# Substitutions in a minibinder against methylated-DNA--protein-cysteine methyltransferase

The target was a bacterial methylated-DNA--protein-cysteine methyltransferase.

Target sequence: MNEQIYHAIYKSPVGDLQILCTEEALLSLGVQGEQESSEIFEENALIRQIKREMDQYFAGKRKEFTIPLDMRGTEFQKKVWQALREIPYGETCTYKEIAEKIGNPKACRAVGMANHCNPIGIVVPCHRVIGADGRLTGYAGGLAMKEALLQLEAKFKK

Starting binder sequence: SKYSRAERRLILRRFSRAFDYFEPRFSRVFRREVREVLRGDFGVKEALERLDRRVERYEKMIDELQ

Structure prediction before any mutation:
């Protein structure tokens, strides 16, 4: 209730992205899913930083973000999302590898769910997690978006 | 509404993705729970805690379901 939440729309090559943030941290980034996103509040300094870094990312000029994040979720979700942040630009991991990294090697399906529920797409790189056979599975923004992000990163990896 | 537009978007956005990912039965039950929380007189913190507890139960069980 006391927290001021700002929102904006970022127009990107992979579609319009809804930004939700406080004055100090990014809370959510991803495709619009609700009709309530038609309003745009006044931008703050953080929204300007987010848009600048996204421009650089889609131009292939930024491989790591400096945007402060506040990842809100279950303790398990936060462990998974933190492990995602360690996957280098242009690389991928399997769901099993993430489960092992967080110390719960039997939790592959739960990792898949947490990956799908990532509130901060792109900046927390859930698109970098793939199935063991290389298949693209489970992505909140859709498989076309996941493929586009992976192709962008492969193109500019060097 | 008890929630600002931004608060409602945050709640819906954080949990709506679970609706689509795994089992349809879980999605239907959880969607109903989200709607019930949004109609209640809970503060945002309590609303999120109630929904997180449901997600936590599913997280513990999903790899054990056969």
């Amino acid at each position: 209730m006391n927290e001021q939440i700002y929102h904006a729309i970022y127009k990107s090559p992979v579609g319009d992205l809804q930004i939700l943030c406080t004055e100090e941290a990014l809370l959510s980034l991803g495709v619009q899913g609700e009709q309530e996103s038609s309003e745009i509040f006044e931008e703050n300094a953080l929204i300007r930083q987010i848009k600048r870094e996204m421009d650089q990312y889609f131009a292939g000029k930024r491989k790591e973000f400096t945007i402060p994040l506040d990842m809100r979720g279950t303790e398990f979700q936060k462990k998974v999302w933190q492990a995602l942040r360690e996957i280098p630009y242009g690389e991928t991991c399997t769901y099993k590898e993430i489960a092992e990294k967080i110390g719960n090697p039997k939790a592959c399906r739960a990792v898949g769910m947490a990956n799908h529920c990532n509130p901060i797409g792109i900046v927390v790189p859930c698109h970098r997690v793939i199935g063991a056979d290389g298949r693209l599975t489970g992505y909140a923004g859709g498989l076309a978006m996941k493929e586009a992000l992976l192709q962008l990163e492969a193109k500019f990896k060097k | 509404s008890k929630y600002s537009r931004a608060e409602r978007r945050l709640i819906l956005r954080r949990f709506s993705r679970a609706f689509d990912y795994f089992e349809p039965r879980f999605s239907r039950v959880f969607r109903r729970e989200v709607r019930e929380v949004l109609r209640g007189d809970f503060g945002v913190k309590e609303a999120l805690e109630r929904l997180d507890r449901r997600v936590e139960r599913y997280e513990k069980m999903i790899d054990e379901l056969q």

None of these binders was made or assayed; all structures and binding effects are predictions.

## Trial 1: R14E/V55S/I62E

The starting binder served as the first template. Its R14 hydrogen-bonded to the backbone of target R72, V55 rested on target T74, and I62 lay against target R109 and A110. R14E/V55S/I62E was predicted to impair binding severely. The variant could not be placed reliably on the target. Reversing a charge and removing two hydrophobic side chains may each have contributed.

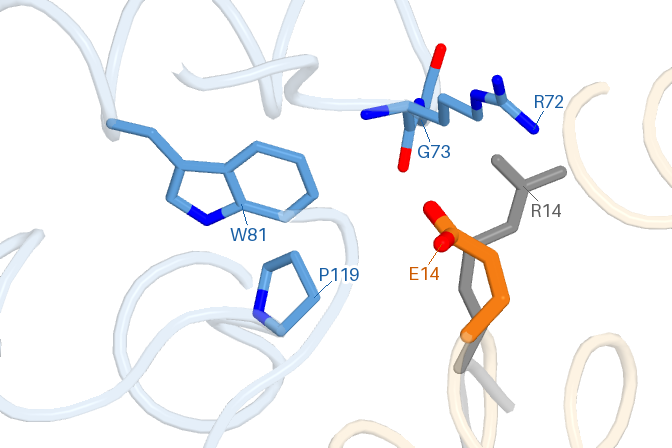
R14E overlaid on the template's pose near target R72, G73 and P119, with the old side chain gray, the new one orange and target residues blue. Here and below, any dashes link polar atoms that lie close in one sampled model; the text goes by what most predictions agree on, which may be fewer bonds.

## Trial 2: V55A/E56D

V55A/E56D shortened two neighbors in the binder's third helix, both of which touched target T74. Predicted binding fell sharply, and no dependable bound arrangement emerged. The shorter side chains may have failed to cover T74, and aspartate also suits a helix less well than glutamate.

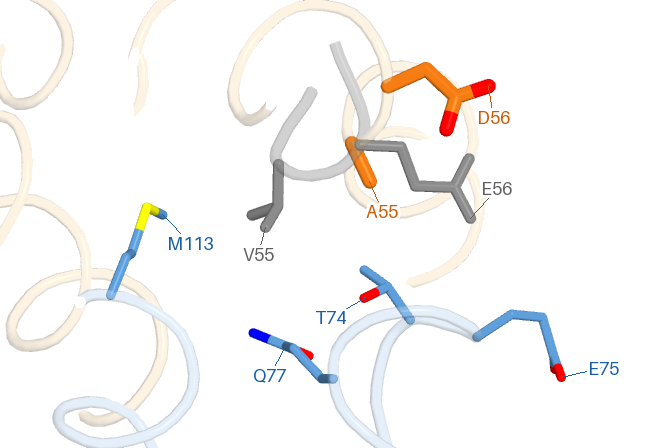
V55A/E56D overlaid on the template's pose beside target T74, E75 and Q77.

## Trial 3: L10G/E56M

Binder L10, in the first helix, sat against target L20 and L27, while E56 met target T74. L10G/E56M was predicted to impair binding greatly, leaving the binder's position uncertain. Glycine offers the two leucines no side chain and tends to destabilize helices, a plausible cause, although E56M may have shared the blame.

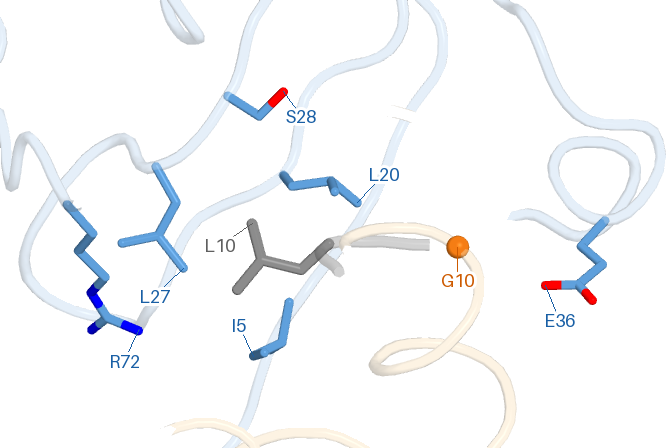
L10G superimposed on the template's pose near target I5, L20 and L27.

## Trial 4: V44Y

V44Y enlarged a third-helix residue that had no consistent contact with the target. The substitution was predicted to improve binding, and this variant became the template. Y44 made no lasting contact in this model either, and binder R17 stopped touching target C117, so the contacts did not explain the gain.

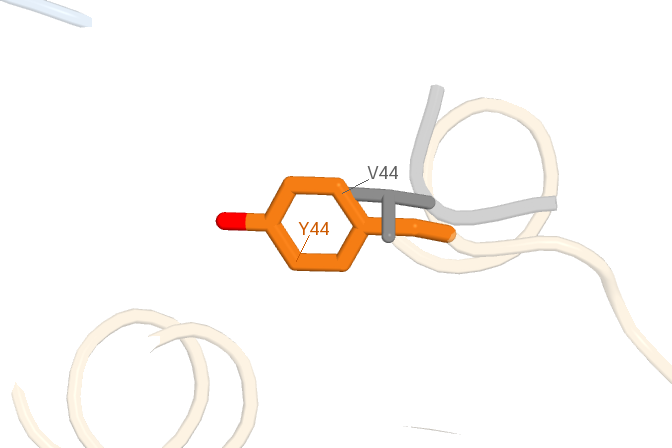
V44Y on the binder, with no target residue near enough to draw.

## Trial 5: A6R

The small binder residue A6 lay against target I5. Replacing it with arginine was predicted to impair binding strongly. No trustworthy complex resulted, but the single substitution identified the cause: a long, charged side chain probably fitted poorly where a methyl group had met a hydrophobic surface.

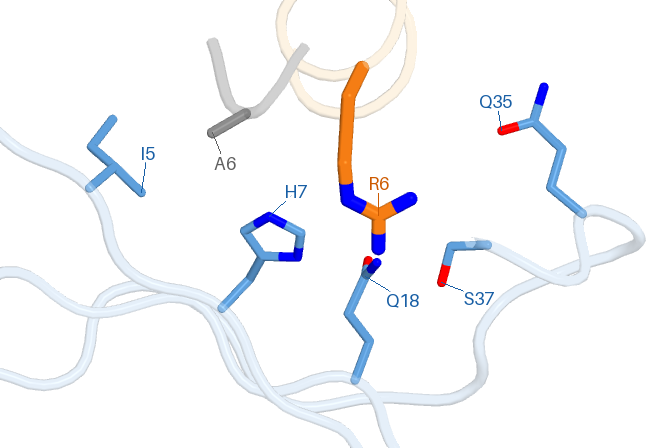
A6R overlaid on the template's pose near target I5, H7 and Q18.

## Trial 6: R25Y/I62L

R25Y/I62L changed a second-helix arginine with no regular target partner and the isoleucine lying against target R109 and A110. A large loss of binding was predicted, with no well-defined placement of the binder. Leucine branches farther from the backbone than isoleucine and may have fitted this surface differently, though neither substitution was tried alone.

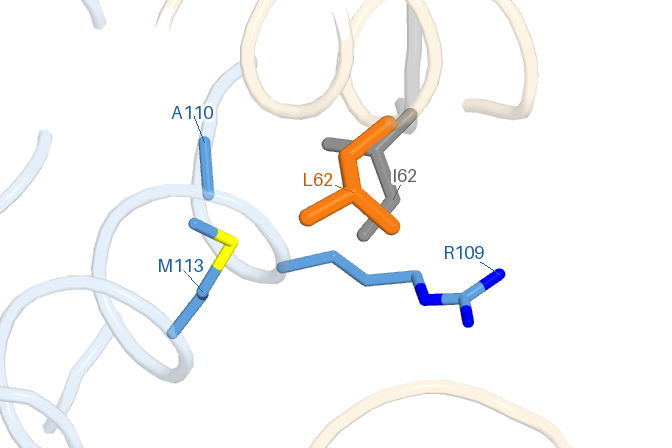
I62L beside target R109, A110 and M113.

## Trial 7: A6R/I62L

A6R/I62L altered both ends of the binder, where A6 touched target I5 and I62 touched target R109 and A110. The pair was predicted to impair binding severely, and the bound geometry was unresolved. Because A6R alone had already been very costly, this trial revealed little about leucine.

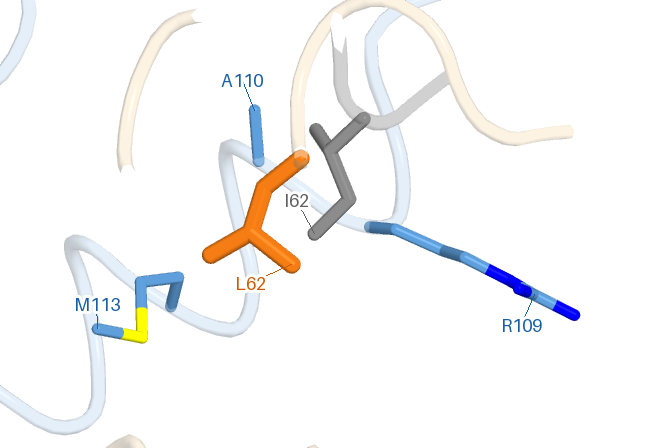
I62L of the A6R/I62L variant, with target R109, A110 and M113.

## Trial 8: A6R/Y21F

A6R/Y21F replaced the alanine beside target I5 and removed the hydroxyl from a binder ring resting on target G112, M113 and H116. Predicted binding dropped steeply. The binder shifted: R6 found no stable partner, while F21 touched target G112 and hydrogen-bonded through its backbone to target R109. Binder L10 also left target L20 and L27. A6R could have accounted for the loss by itself.

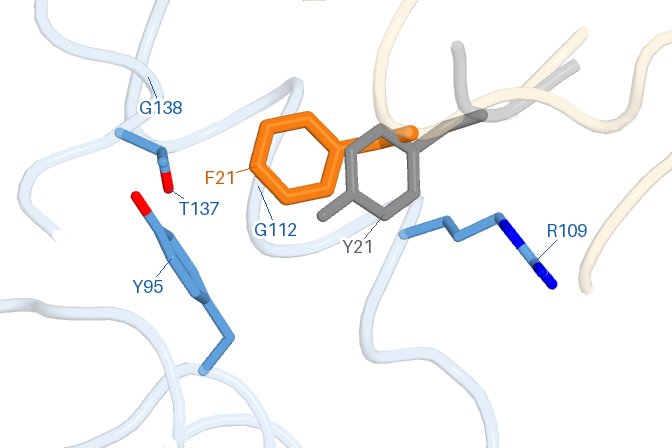
Y21F near target Y95, R109 and G112, with the old binder laid onto the new pose.

## Trial 9: L10R/Y21F/E56M

In the template, L10 contacted target I5, L20 and L27, Y21 covered target G112, M113 and H116, and E56 met target T74. L10R/Y21F/E56M was predicted to impair binding heavily. No reliable contacts could be read from the model. Placing a charge among hydrophobic target residues was a likely cost, although E56M, shared with trial 3, could not be cleared.

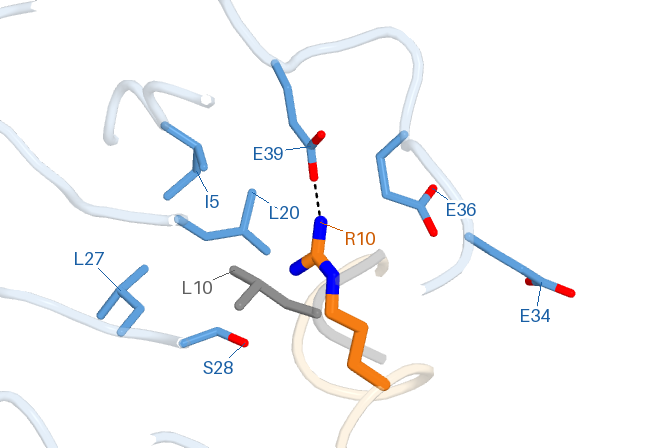
L10R with target I5, L20, L27 and S28.

## Trial 10: L10Y/R13V/Y21F

L10Y/R13V/Y21F changed three first-helix residues. L10 lay on target I5, L20 and L27; R13 hydrogen-bonded to target Q18, S28 and the V31 backbone; and Y21 rested on target G112, M113 and H116. Together the substitutions were predicted to improve binding, and all three joined V44Y in the template.

Y10 kept both target leucines and reached target S28 and R72, V13 and R14 settled against target P119, and F21 retained the old ring's partners. Broader packing may have outweighed the lost hydrogen bonds, which often yield little when water can replace them. No single substitution could be credited.

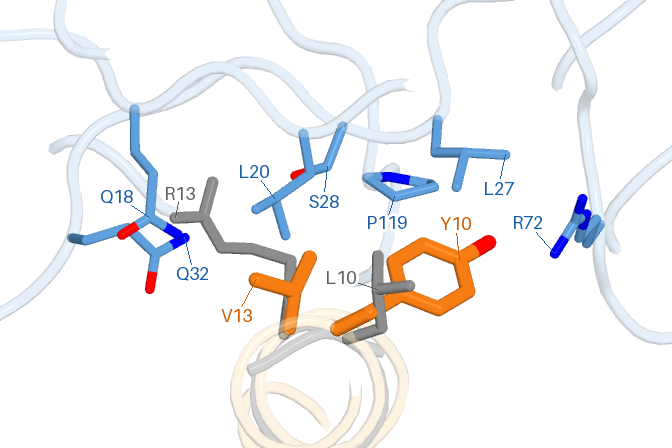
R13V and L10Y among target L20, L27, S28, R72 and P119.

## Trial 11: R9Q/F22Y/I62G

Binder R9 touched target H7, hydrogen-bonded to target Q18 and formed a salt bridge with target E39. F22 met target M113, and I62 met target R109 and A110. R9Q/F22Y/I62G was predicted to impair binding.

Q9 kept the Q18 bond and added one to the target E34 backbone, but lost the salt bridge. Y22 stayed on M113, whereas G62 made no persistent contact and neighboring binder D63 let go of R109. Lost charge pairing and a loosened helix end were both plausible causes.

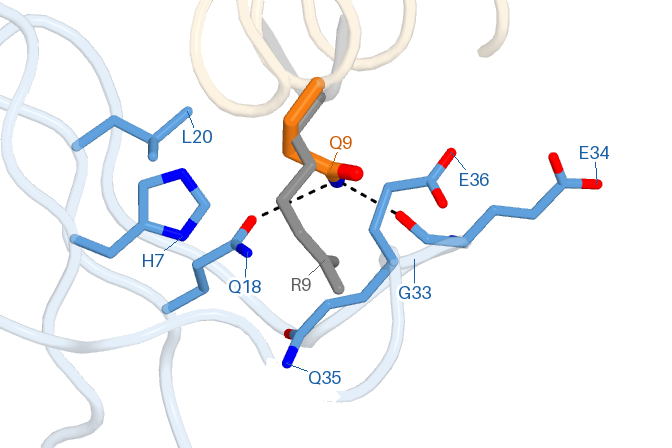
R9Q near target H7, Q18, L20 and E34.

## Trial 12: V13S/D52G/Q66M

Binder V13 leaned on target P119 and D52 on target T74, while the terminal Q66 had no fixed partner. With V13S/D52G/Q66M, binding was predicted to be much weaker. S13 hydrogen-bonded to target S28, but G52 and M66 only grazed target T74 and R109, respectively. Binder Y10 and R14 also lost interactions with target R72. The new polar contacts apparently did not repay the disturbed packing, and glycine may have weakened the third helix.

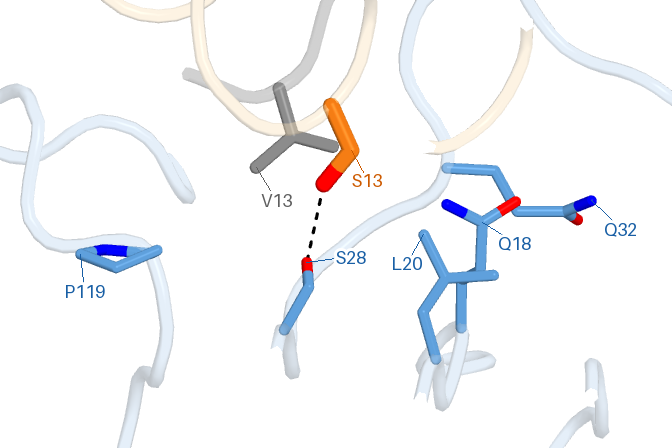
V13S beside target Q18, S28 and P119.

## Trial 13: F22L/R25Y

F22, in a binder loop, contacted target M113, while nearby R25 had no regular target contact. F22L/R25Y was predicted to improve binding, and both substitutions were carried into the template.

L22 only brushed M113, and Y25 stayed without a partner. Elsewhere, binder E56 regained contact with target T74, and binder R5 lost a salt bridge to target E36. These changes offered no clear explanation. The tolerance of R25Y here did cast more suspicion on I62L in trial 6, though the template differed.

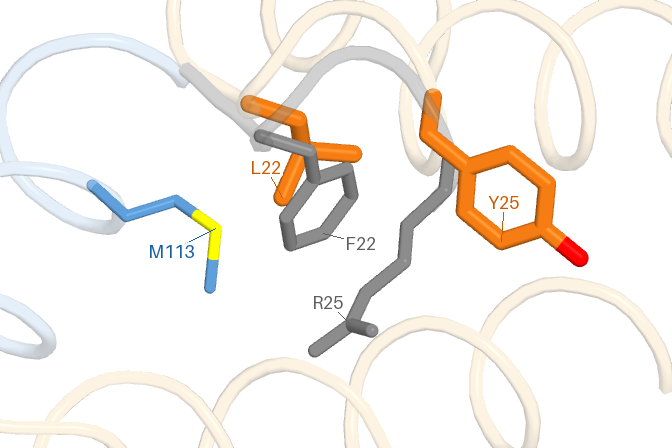
F22L/R25Y with target M113.

## Trial 14: A6R/R9L/D20E

By now binder R9 formed salt bridges with target E34, E36 and E39 and a hydrogen bond with target Q18. A6 still met target I5, and D20 skimmed target H116. A6R/R9L/D20E was predicted to impair binding greatly, and gave no convincing complex. Leucine could supply none of those polar interactions, which probably compounded the cost of A6R.

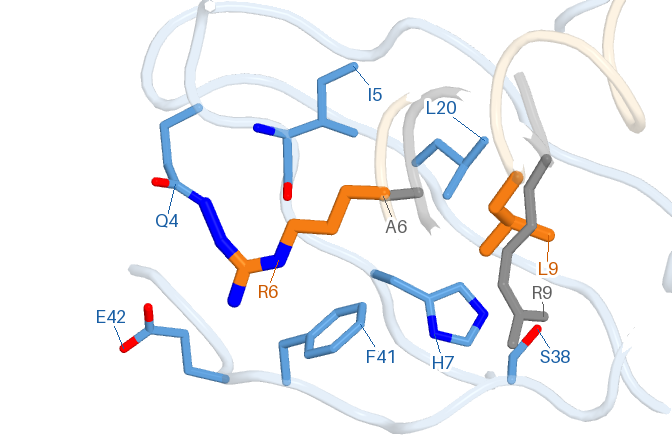
R9L and A6R near target I5, H7, L20, F41 and E42.

## Trial 15: A6R

A6R was applied alone to the updated template, again replacing the alanine against target I5. It was predicted to impair binding, though less drastically than in trial 5. R6 formed a salt bridge with target E42, but binder Y10 lost target S28 and R72, and binder R9 lost target L20. Accommodating the arginine seemed to cost more in nearby packing than the salt bridge returned.

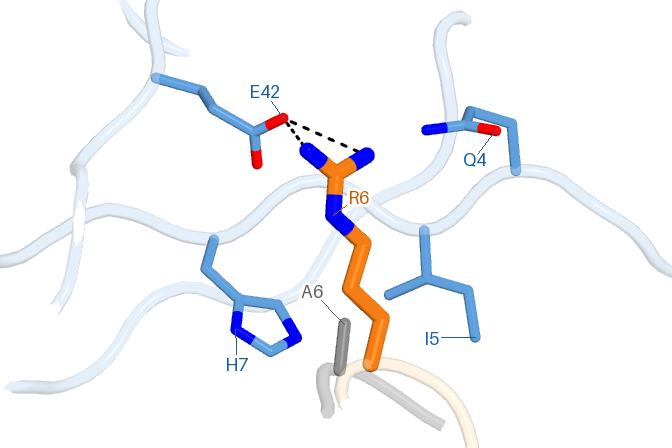
A6R with target Q4, I5, H7 and E42.

## Trial 16: K45H

K45H replaced a third-helix lysine that had no sustained target contact. Predicted binding was essentially unchanged, and the template was retained. H45 made only glancing contact with target M1, consistent with a peripheral position that contributed little.

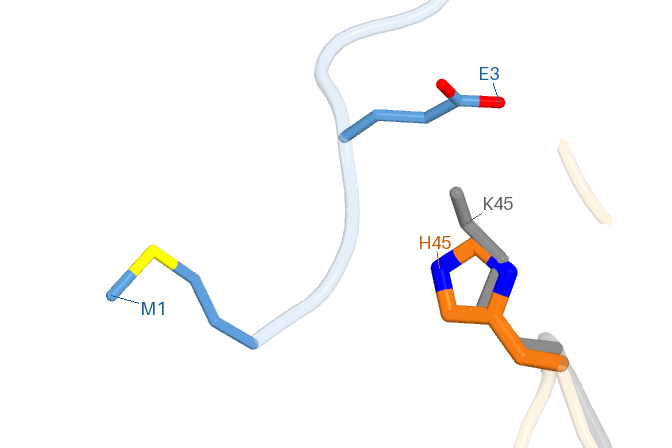
K45H near target M1 and E3.

## Trial 17: R9L/I62L

R9L/I62L put leucine in place of the arginine paired with target E34, E36 and E39 and the isoleucine on target R109 and A110. The combination was predicted to impair binding severely. The binder moved, with L9 against target H7 and L20 and L62 against target M113, while Y10 lost target R72 and V13 lost target P119. Missing salt bridges, altered branching or both may have displaced it.

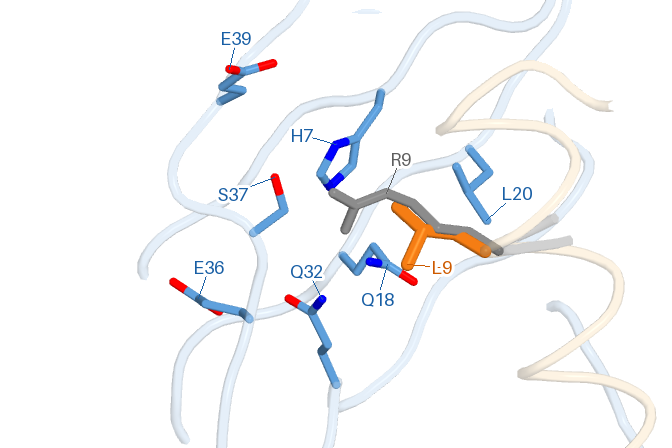
R9L among target H7, Q18, L20, E36 and E39.

## Trial 18: F21T/D63L

Binder F21 covered target G112, M113 and H116, and D63 hydrogen-bonded to the backbone of target R109 and A110. F21T/D63L was predicted to leave binding about the same and was not adopted. T21 kept M113 and H116, while L63 lay against target A107 and A110. Nonpolar contact may have replaced the hydrogen bonds, or the two substitutions may have offset each other.

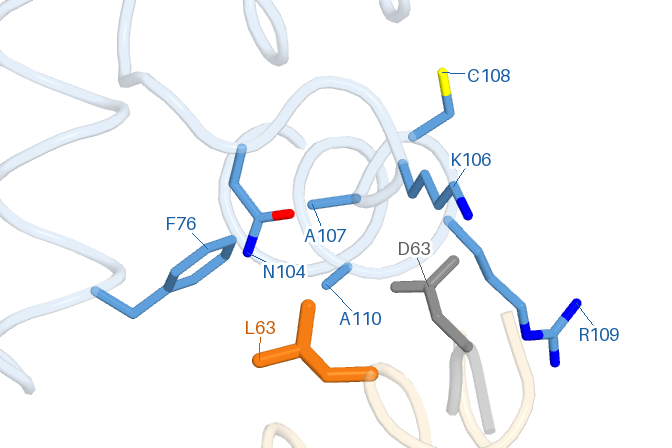
D63L beside target F76, A107, R109 and A110.

## The final design and what the target favors

The best design was the template from trial 13, carrying L10Y/R13V/Y21F/F22L/R25Y/V44Y. It was predicted to bind far better than the starting binder. Its interface was modelled with confidence, and in it binder Y44 touched target I5.

Final binder sequence: SKYSRAERRYILVRFSRAFDFLEPYFSRVFRREVREVLRGDFGYKEALERLDRRVERYEKMIDELQ

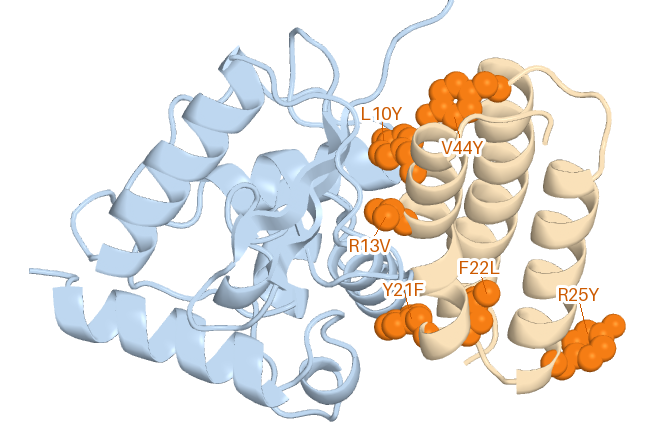
The whole final complex, with the target pale blue, the binder pale orange and side chains that differ from the start as orange spheres.

On the binder's first helix, the predictions favored arginine at position 9, facing target E34, E36 and E39, and a small alanine at position 6 against target I5. They favored a large, uncharged side chain at position 10 over target L20 and L27, with tyrosine doing best in combination with V13, on target P119, and F21. Position 21 met target M113 and H116 but did not clearly need a ring. Binder R14 and R17 supplied hydrogen bonds to the target backbone, although their individual worth was untested.

On the third helix, the favored designs kept D52, V55, E56 and E59 around target T74, and I62 against target R109 and A110. Y44 and the L22/Y25 pair helped for unclear reasons, while positions 45 and 63 appeared tolerant.

The predictions argued most directly against arginine at binder position 6. With evidence only from combined substitutions, they also disfavored removing the charge at 9, glycine or arginine at 10, serine at 13, a charge reversal at 14, shortening the side chains around target T74, and replacing I62, even with leucine.